# A nanobody against a helical patch of holo-[acyl-carrier-protein] synthase

A phenylalanine stands among the charged and polar side chains of a mostly helical patch on holo-[acyl-carrier-protein] synthase from Gordonia. This patch is the target site for a 112-residue nanobody. All structures and outcomes here are computer predictions, with nothing measured at the bench.

Target sequence, possibly one domain of the enzyme: MRISVGCDLIDVADVAESIDTFGDRYLHRVYTEQEVAACEGSAFAERLAARFAAKEAVIKALGMVDVPTPLREIEVVSRAGVPSVVLSGGVARWADACGWSGSSVSLSHTGSQAMAVVMGFVRE

Starting nanobody: EVQLVESGGGLVQAGGSLRLSCVASGIIIGKHVIAWYRQPPGNERDWVATIDKLITFSADSVKGRFTVSRDNAKNTLYLQMNSLEPEDTATYYCWDKKNDIWGQGTLVTVSS

A model of the two together, with the target as the first chain:
Amino acid sequence: MRISVGCDLIDVADVAESIDTFGDRYLHRVYTEQEVAACEGSAFAERLAARFAAKEAVIKALGMVDVPTPLREIEVVSRAGVPSVVLSGGVARWADACGWSGSSVSLSHTGSQAMAVVMGFVRE
Amino acid sequence: EVQLVESGGGLVQAGGSLRLSCVASGIIIGKHVIAWYRQPPGNERDWVATIDKLITFSADSVKGRFTVSRDNAKNTLYLQMNSLEPEDTATYYCWDKKNDIWGQGTLVTVSS
């Protein structure tokens, strides 16, 4: 088994600006309804930024550079505060083709920056 | 001074393609929200597509046919227009949201 790693660090202000500029169009294009609901409340932009970073980290770990990627197909789900990544559609097919058998994700943020690290478990 | 200069417009047959360019000066295009708008003859400006630091959006009327991209090294925004229709005839503008600055526009004419 091989490990494939992706990491992304973004400014929370960039996510806040996208929300200000595009409103619900941004939210519906990038996130699932479950993801938006999970982030509602205080630190909304920060938690969304962390999930955006997770989607980017998955893309990097999968080697999908310069590939049009529907970000809704990379969903961060949370159970008891523990995040995980669920892939669907074309991204799931790409991951299967790469031999991904599973993944692990960690999210973190401050008031100004958010990051995610994704480890893909790849069959040899 | 912030300037945006569009180019690449012209006459094209229906079904054809064009690539428009928007060259920016006075800003770093990769750090700004930039949009493409178009103004059909005798009508108001319509939103076409927007790019920010994170993602791009396009109007439903051009989705699948028009693609926005950026070359940060050339400080240039592109609009790739495919499967052009006569209804796409318009003057196309780029717009910098932060400074509320418009380019001078480039005319695209799609003939049947």
């Amino acid at each position: 088994m091989r490990i494939s790693v992706g990491c992304d660090l973004i400014d929370v202000a960039d996510v806040a600006e996208s929300i200000d500029t595009f409103g619900d169009r941004y939210l519906h294009r990038v996130y699932t309804e479950q993801e938006v609901a999970a982030c509602e409340g205080s630190a909304f932009a920060e938690r969304l930024a962390a999930r955006f970073a997770a989607k980017e980290a998955v893309i990097k770990a999968l080697g999908m550079v310069d590939v049009p990627t529907p970000l809704r197909e990379i969903e961060v789900v949370s159970r008891a505060g523990v995040p995980s990544v669920v892939l669907s559609g074309g991204v799931a097919r790409w991951a299967d083709a790469c031999g991904w058998s599973g993944s692990s994700v960690s999210l973190s943020h401050t008031g100004s920056q958010a990051m995610a690290v994704v480890m893909g478990f790849v069959r040899e | 001074e912030v300037q945006l200069v569009e180019s690449g417009g012209g006459l094209v047959q229906a079904g054809g393609s064009l690539r428009l360019s928007c060259v920016a000066s006075g800003i770093i295009i990769g750090k700004h929200v930039i949009a493409w708008y178009r103004q059909p003859p005798g009508n108001e400006r319509d939103w076409v597509a927007t790019i920010d630091k994170l993602i791009t959006f396009s109007a439903d009327s051009v989705k699948g046919r028009f693609t926005v991209s950026r070359d940060n090294a050339k400080n240039t925004l592109y609009l790739q227009m495919n499967s052009l229709e006569p209804e796409d005839t318009a003057t196309y503008y780029c717009w910098d949201k932060k400074n509320d600055i418009w380019g001078q526009g480039t005319l695209v004419t799609v003939s049947s």

Residues are numbered sequentially along each chain, without an antibody numbering scheme. On the target, that phenylalanine is Phe22. Asp14, Glu17 and Asp20 supply negative charge, Arg25 and Arg29 positive charge, and Ile10, Val15, Tyr26 and Phe52 further hydrophobic surface.

Every change is made in the nanobody. Each mutant is built on and compared with the baseline, meaning the best design so far.

## CDR2 beside the target's Phe22

Q: What does Thr50Leu, in CDR2, do to the starting design?

A: Computed binding goes down sharply. The original threonine rests against the target's Phe22, whereas the leucine mutant has no reliably modelled position on the target. A longer side chain may not fit beside the ring, even though it is more hydrophobic.

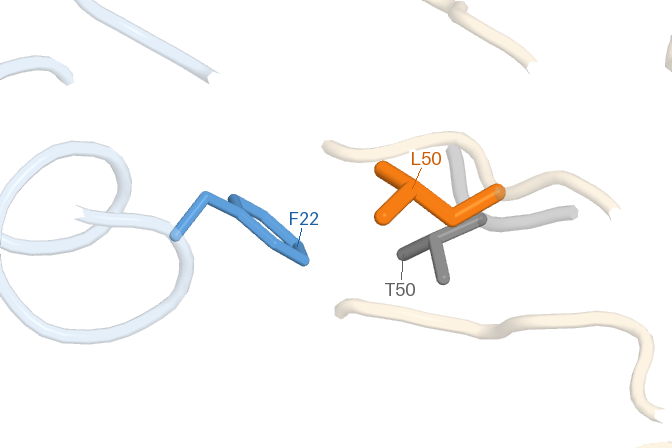
Thr50Leu beside the target's Phe22, with the old side chain in gray, the new one in orange and target residues in blue. Here and below, any dashes link polar atoms that lie close in one sampled model; some don't hold up in repeat predictions, and the text doesn't count them.

Q: How does Asp52Ser, also in CDR2, compare?

A: Predicted binding is improved, and this mutant becomes the baseline. Like the aspartate, serine hydrogen-bonds to the target's Ser18 and lies against Phe22. Further along the loop, the nanobody's Ile55 now meets the target's Arg29, and Thr56 forms a backbone hydrogen bond with that arginine. A small, neutral side chain probably settles more easily between an aromatic ring and an acidic helix.

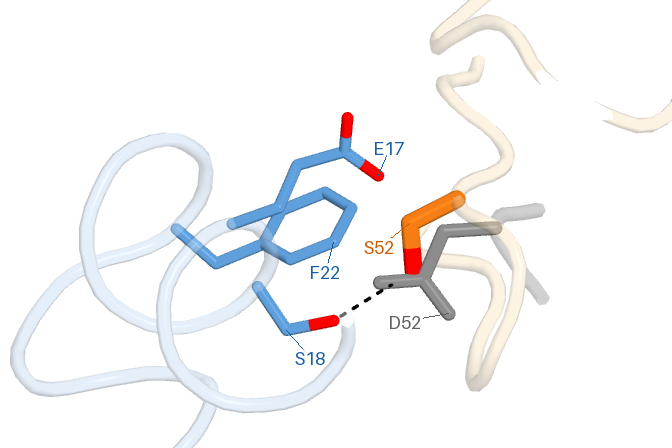
Asp52Ser with the target's Glu17, Ser18 and Phe22.

## CDR3 and the target's Asp20

Q: What follows from Lys97Thr in CDR3?

A: The mutant is predicted to bind worse. Lysine forms a salt bridge with the target's Asp20 and a hydrogen bond with Thr21, while threonine makes no lasting contact. It appears to lack both the reach and the positive charge that this spot calls for.

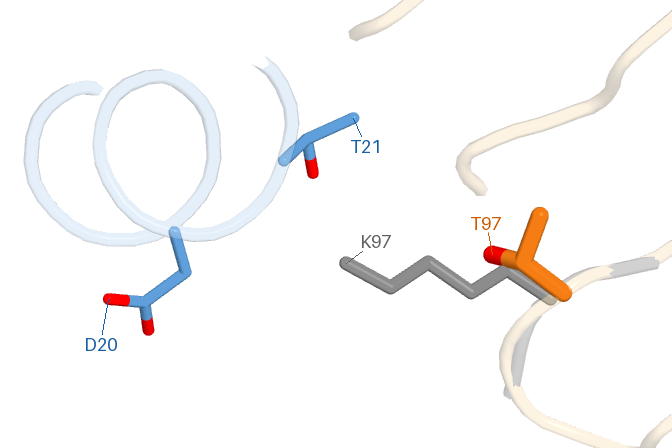
Lys97Thr with the target's Asp20 and Thr21.

## The CDR2 loop and its CDR1 neighbour

Q: How does Leu54Tyr, in CDR2, fare?

A: Predicted binding is greatly reduced. Leucine nestles against the target's Asp14, Val15 and Phe52, but with tyrosine the model finds no convincing arrangement of the complex. The rigid ring and its hydroxyl may be too much for a space that suits a compact aliphatic group.

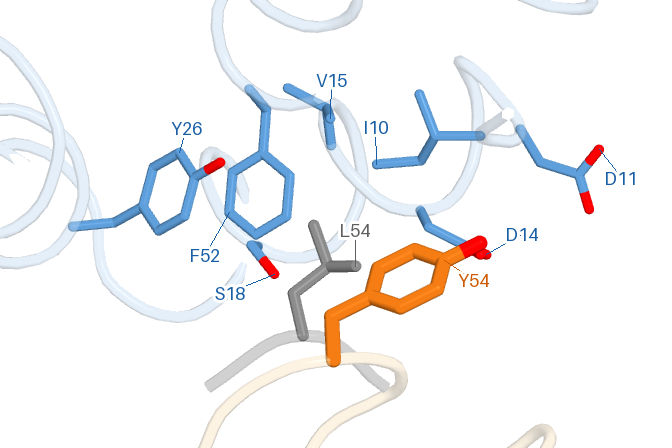
Leu54Tyr, laid onto the earlier design's pose, with the target's Ile10, Asp11, Asp14, Val15, Ser18, Tyr26 and Phe52.

Q: What about Leu54Phe/Thr56Val/Ser58Asn, all in CDR2?

A: Computed binding goes down a long way, and the docking becomes uncertain. Besides replacing the leucine, this mutant alters Thr56, which has the backbone hydrogen bond to the target's Arg29, and Ser58, which only grazes the target's Arg25. A poorly fitting ring at position 54 would agree with the tyrosine result, but the three changes cannot be separated.

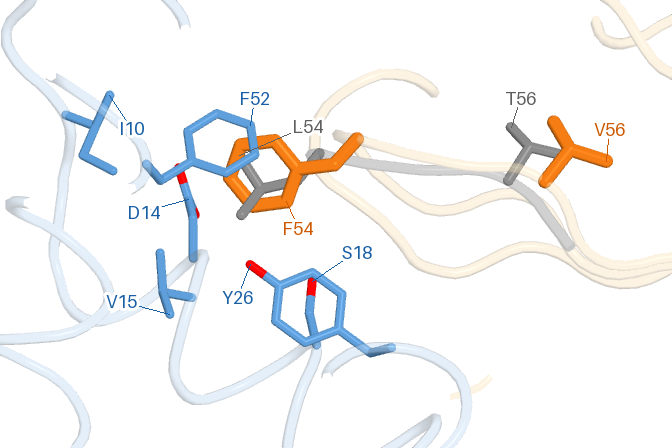
Leu54Phe and Thr56Val with the target's Ile10, Asp14, Val15, Ser18, Tyr26 and Phe52.

Q: What is the effect of Val33Arg in CDR1?

A: The mutant is predicted to bind far worse. Valine sits against the target's Glu17, and although arginine could in principle pair with that acid, no dependable complex emerges. Complementary charge probably cannot help when there is too little room for the side chain carrying it.

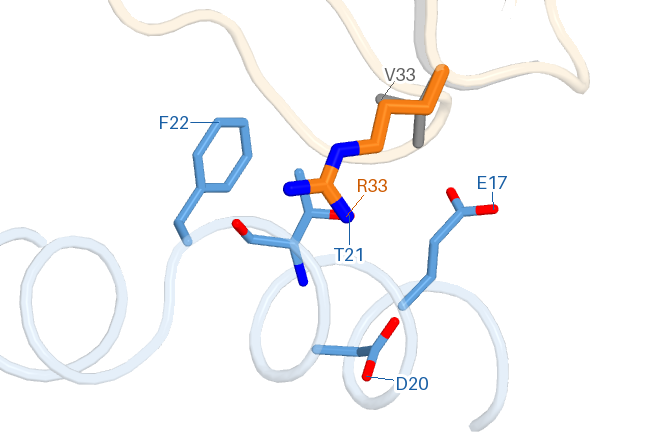
Val33Arg, laid onto the earlier design's pose, with the target's Glu17, Asp20, Thr21 and Phe22.

Q: How does the CDR2 mutant Thr50His/Ser52Phe/Ser58Lys perform?

A: Predicted binding is heavily reduced, and the nanobody cannot be placed with confidence. In the baseline, Thr50 and Ser52 both touch the target's Phe22, and Ser52 also hydrogen-bonds to the target's Ser18. Two rings could crowd this area, and phenylalanine has no hydroxyl for that bond. Lys58 would also bring positive charge near the target's Arg25, so no single change can be blamed.

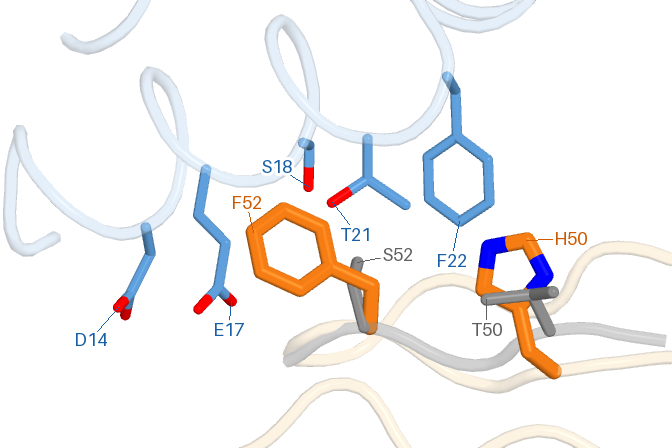
Ser52Phe and Thr50His, laid onto the earlier design's pose, with the target's Asp14, Glu17, Ser18, Thr21 and Phe22.

## Hydrophobic and polar contacts in CDR2 and CDR3

Q: Where does Leu54Glu/Phe57Leu/Lys97Val, spanning CDR2 and CDR3, leave the design?

A: Computed binding goes down steeply, with no trustworthy model of the complex. Glu54 would put an acid beside the target's Asp14 and its hydrophobic neighbours. Leu57 replaces a ring that spreads across the target's Phe22, Arg25, Tyr26 and Arg29, and Val97 cannot form a salt bridge with the target's Asp20. Each is a plausible cost, but their shares are unknown.

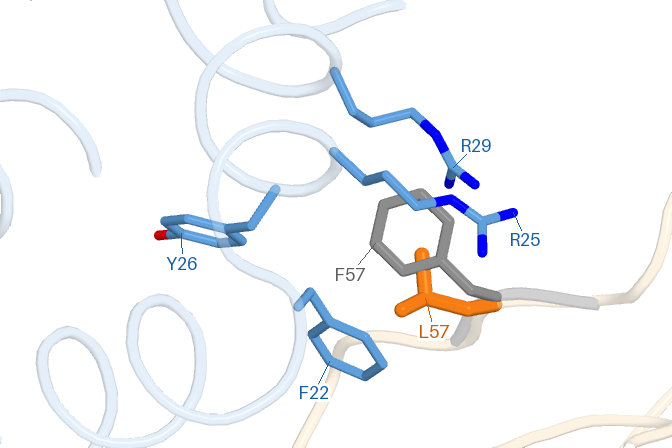
Phe57Leu, laid onto the earlier design's pose, with the target's Phe22, Arg25, Tyr26 and Arg29.

Q: What does Ser52Asn do in CDR2?

A: This mutant is predicted to bind much worse. Asparagine retains the hydrogen bond to the target's Ser18 but gives up the contact with Phe22, and the nanobody's Lys97 loses its salt bridge to the target's Asp20. Since asparagine is neutral, the result suggests that serine's advantage over aspartate involves small size as well as lack of charge.

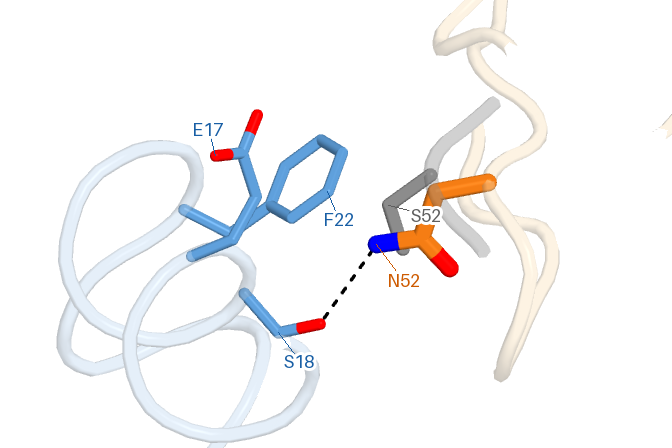
Ser52Asn with the target's Glu17, Ser18 and Phe22.

Q: What happens with Lys53His in CDR2?

A: Predicted binding is reduced. Both side chains lie against the target's Asp14, but lysine makes a salt bridge with it and histidine only a hydrogen bond. Histidine is mostly uncharged at neutral pH, so it is probably a weaker partner for the carboxylate.

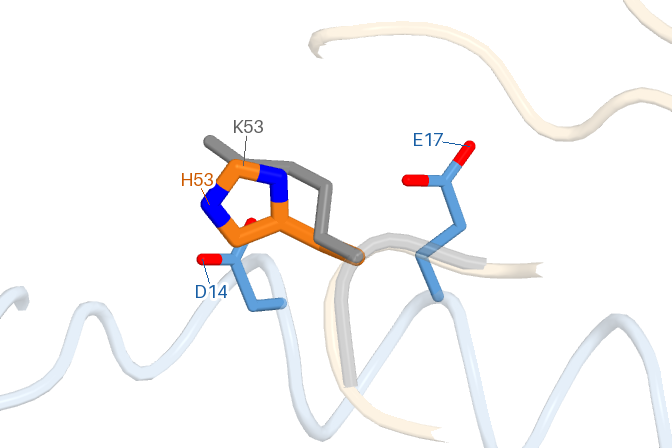
Lys53His with the target's Asp14 and Glu17.

Q: And Lys97Gln, back in CDR3?

A: Computed binding goes down markedly. Glutamine touches the target's Glu17 and Thr21, but the salt bridge to Asp20 and the hydrogen bond to Thr21 are gone. The rest of the interface shifts too. The nanobody's Val33 trades the target's Glu17 for Phe22, Trp47 also meets that ring, and Ile55 picks up the target's Phe52, while the nanobody's Ser52 loses its hold on the target's Ser18 and Phe22. Taken with the threonine result, this suggests that lysine's charge helps keep the nanobody aligned.

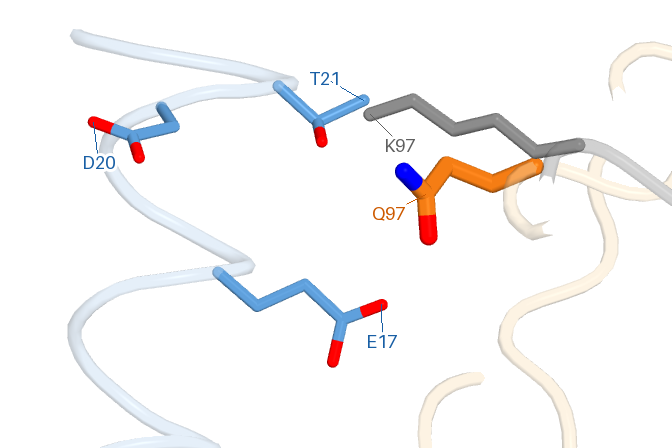
Lys97Gln with the target's Glu17, Asp20 and Thr21.

## The edges of the interface

Q: What comes of Ile34Arg/Thr56Ser/Lys98Ala, one change in each CDR?

A: The mutant is predicted to bind better, and all three changes pass into the baseline. Positions 34 and 98 have no persistent target contact before or after. Ser56 only brushes the target's Phe22 and Arg29, without the backbone hydrogen bond that Thr56 makes.

Elsewhere, the nanobody's His32 gains a backbone hydrogen bond to the target's Glu17, Val33 reaches the target's Thr21, and the framework residue Trp47 leaves the target's Arg25. The benefit may come from a better seating of CDR1, but it cannot be assigned to any one change.

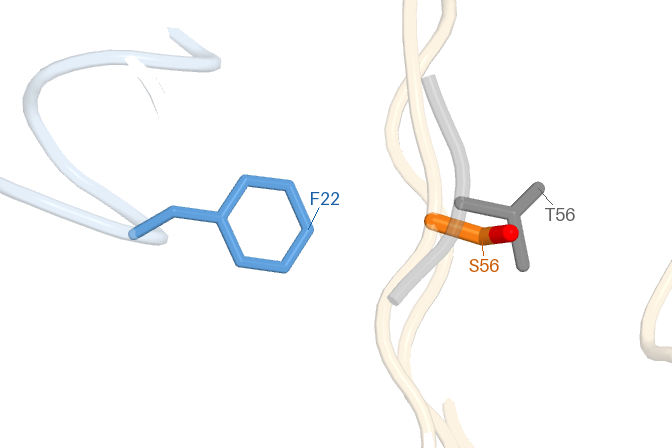
Thr56Ser with the target's Phe22.

## CDR2 along the target's Phe22 and Arg29

Q: What is the result of Thr50Ala in CDR2?

A: Predicted binding is strongly reduced. Alanine still touches the target's Phe22, but the nanobody's Ser52 and Ile55 lose that ring, and His32 loses its backbone hydrogen bond to the target's Glu17. New contacts from the nanobody's Val33, Trp47 and Trp95, to the target's Phe22, Arg25 and Thr21 respectively, do not compensate. With both leucine and alanine faring poorly, threonine seems to offer a close fit in size and shape.

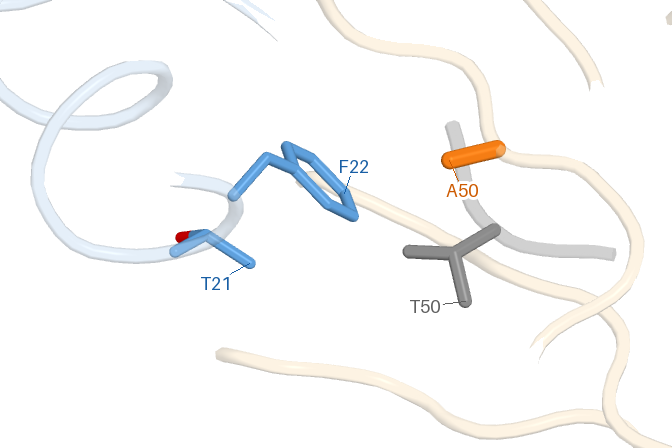
Thr50Ala with the target's Thr21 and Phe22.

Q: How does Ile51Pro, the next position in CDR2, turn out?

A: Computed binding goes down drastically, and the model no longer settles on a bound position. Isoleucine has only a glancing contact with the target's Phe22, which hardly explains the loss. Proline restricts the backbone and lacks an amide hydrogen, so it may distort the stretch that presents Thr50 and Ser52.

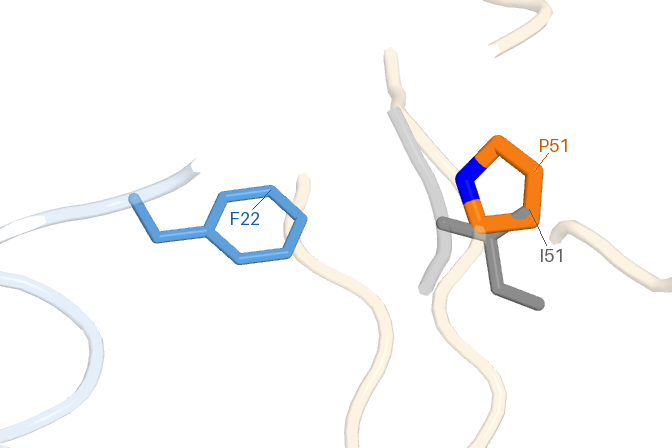
Ile51Pro with the target's Phe22.

Q: What does Phe57Leu do on its own?

A: The mutant is predicted to bind worse. Leucine keeps the contacts with the target's Phe22, Arg25 and Arg29 but no longer reaches Tyr26. The nanobody's Ile55 also slips off the target's Arg29, although Ser56 gains a backbone hydrogen bond there and Trp47 returns to the target's Arg25. A broad, flat ring probably suits these aromatic and arginine side chains better than a branched one does.

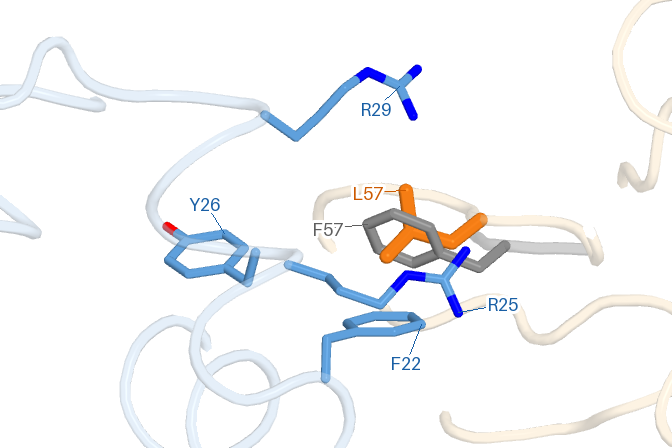
Phe57Leu with the target's Phe22, Arg25, Tyr26 and Arg29.

Q: What is the effect of Ser56Met in CDR2?

A: Predicted binding is essentially unchanged, so the baseline keeps serine. Serine skims the target's Phe22 and Arg29, and methionine skims only Arg29. This side chain seems to lie at the margin of the interface, where extra length adds little.

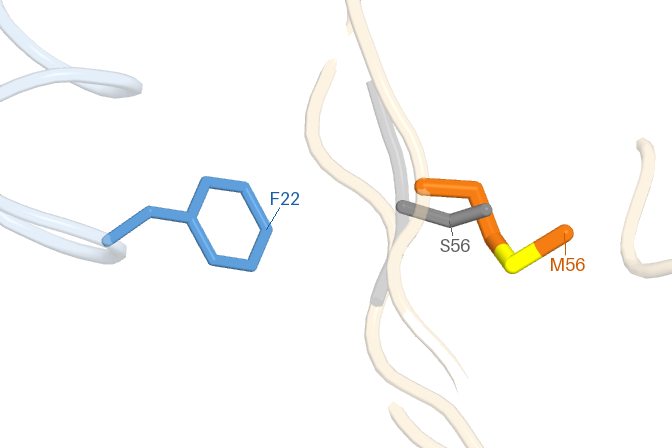
Ser56Met with the target's Phe22.

## CDR3, CDR1 and CDR2 around the target's helices

Q: How does Asn99Ser, in CDR3, compare?

A: Computed binding goes up, and the change joins the baseline. Neither asparagine nor serine keeps a contact with the target, so the contacts do not explain the gain. An effect on the shape of CDR3 is possible but unproven.

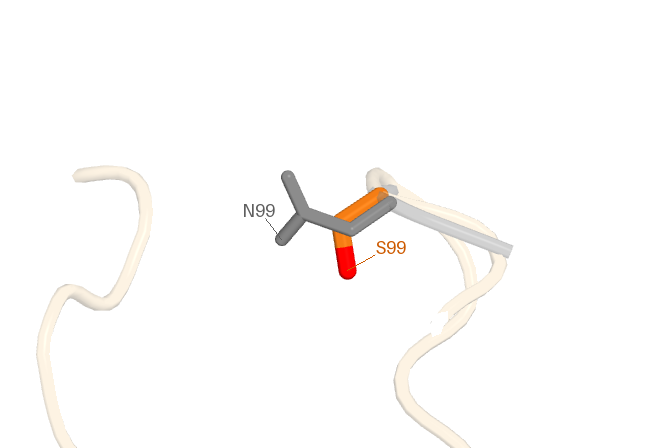
Asn99Ser, with no target residue close enough to be drawn.

Q: What follows from Val33Ile in CDR1?

A: Predicted binding is reduced by a wide margin. Isoleucine lies against the target's Glu17 and Thr21 just as valine does, but the neighbouring His32 loses a hydrogen bond that it makes in the baseline to the target's Asp14. One extra methylene may be enough to nudge CDR1 outward, which would fit the arginine result at this position.

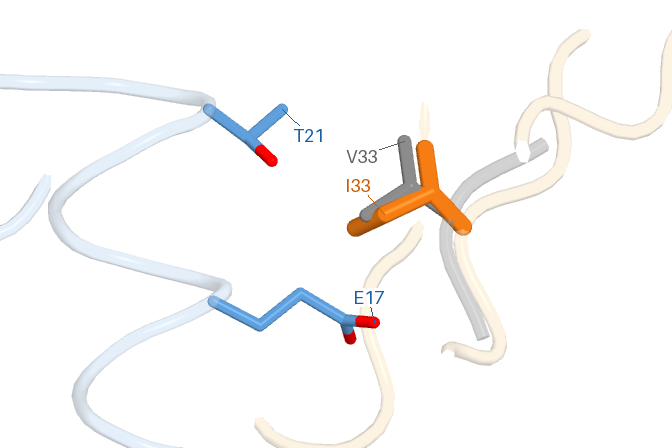
Val33Ile with the target's Glu17 and Thr21.

Q: How does Ser52Asp/Phe57Met/Ala98Lys, across CDR2 and CDR3, fare?

A: It is predicted to bind far worse. Asp52 and Met57 keep the same target partners as the residues they replace, and position 98 remains out of contact. The losses appear in CDR1, where His32 gives up its hydrogen bond to the target's Asp14 and its backbone hydrogen bond to the target's Glu17, and Val33 leaves the target's Thr21. Restoring aspartate undoes an earlier gain and may contribute, but this mutant isolates none of its changes.

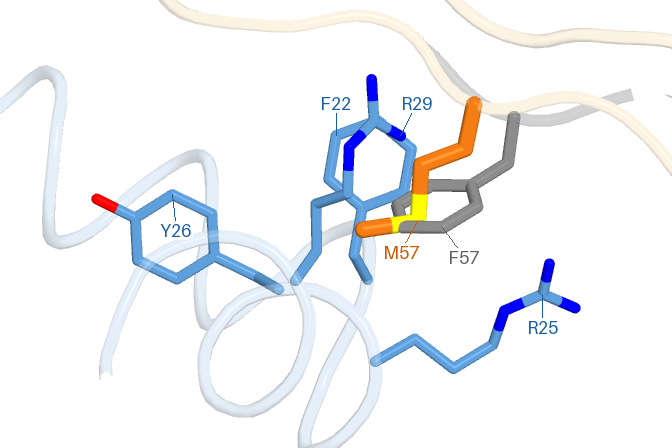
Phe57Met with the target's Phe22, Arg25, Tyr26 and Arg29.

## The whole interface

The best design is the baseline reached with Asn99Ser, which carries Ile34Arg/Asp52Ser/Thr56Ser/Lys98Ala/Asn99Ser. It is predicted to bind far better than the starting nanobody, and its interface is modelled with confidence.

Final nanobody: EVQLVESGGGLVQAGGSLRLSCVASGIIIGKHVRAWYRQPPGNERDWVATISKLISFSADSVKGRFTVSRDNAKNTLYLQMNSLEPEDTATYYCWDKASDIWGQGTLVTVSS

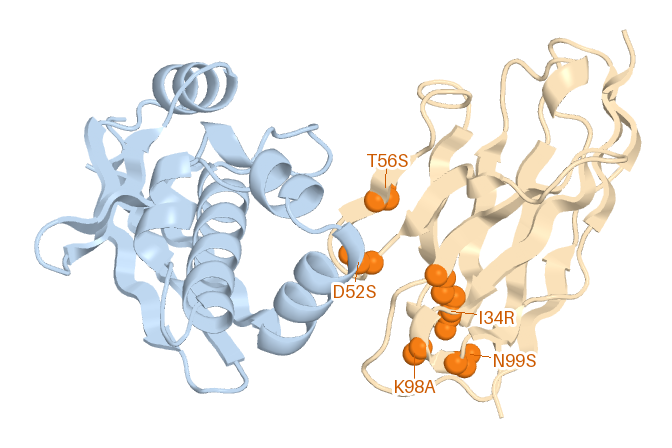
The whole final complex, with the target in pale blue, the nanobody in pale orange and the side chains that differ from the start as orange spheres.

The predictions favor a binder that surrounds the target's Phe22 with closely fitting CDR2 side chains. These are threonine at position 50, a small neutral serine at 52 that also hydrogen-bonds to the target's Ser18, and an aromatic ring at 57 that extends over the target's Arg25, Tyr26 and Arg29. The nanobody's Ile55 adds to this cluster, though it is never varied. Position 54 suits leucine, which in the final model lies against the target's Ile10, Asp14, Val15 and Phe52.

On the acidic side of the site, the predictions favor lysines at 53 and 97, paired with the target's Asp14 and Asp20 respectively. They also favor a compact valine at 33, next to a His32 that hydrogen-bonds to the target's Asp14 and Glu17. Position 56 tolerates different side chains, and positions without direct contact, such as 99, are worth exploring.

The changes to avoid, on these predictions, are added bulk at 33, 52 or 54, a larger or smaller side chain at 50, proline at 51, loss of the ring at 57, and loss of the positive charge at 53 or 97.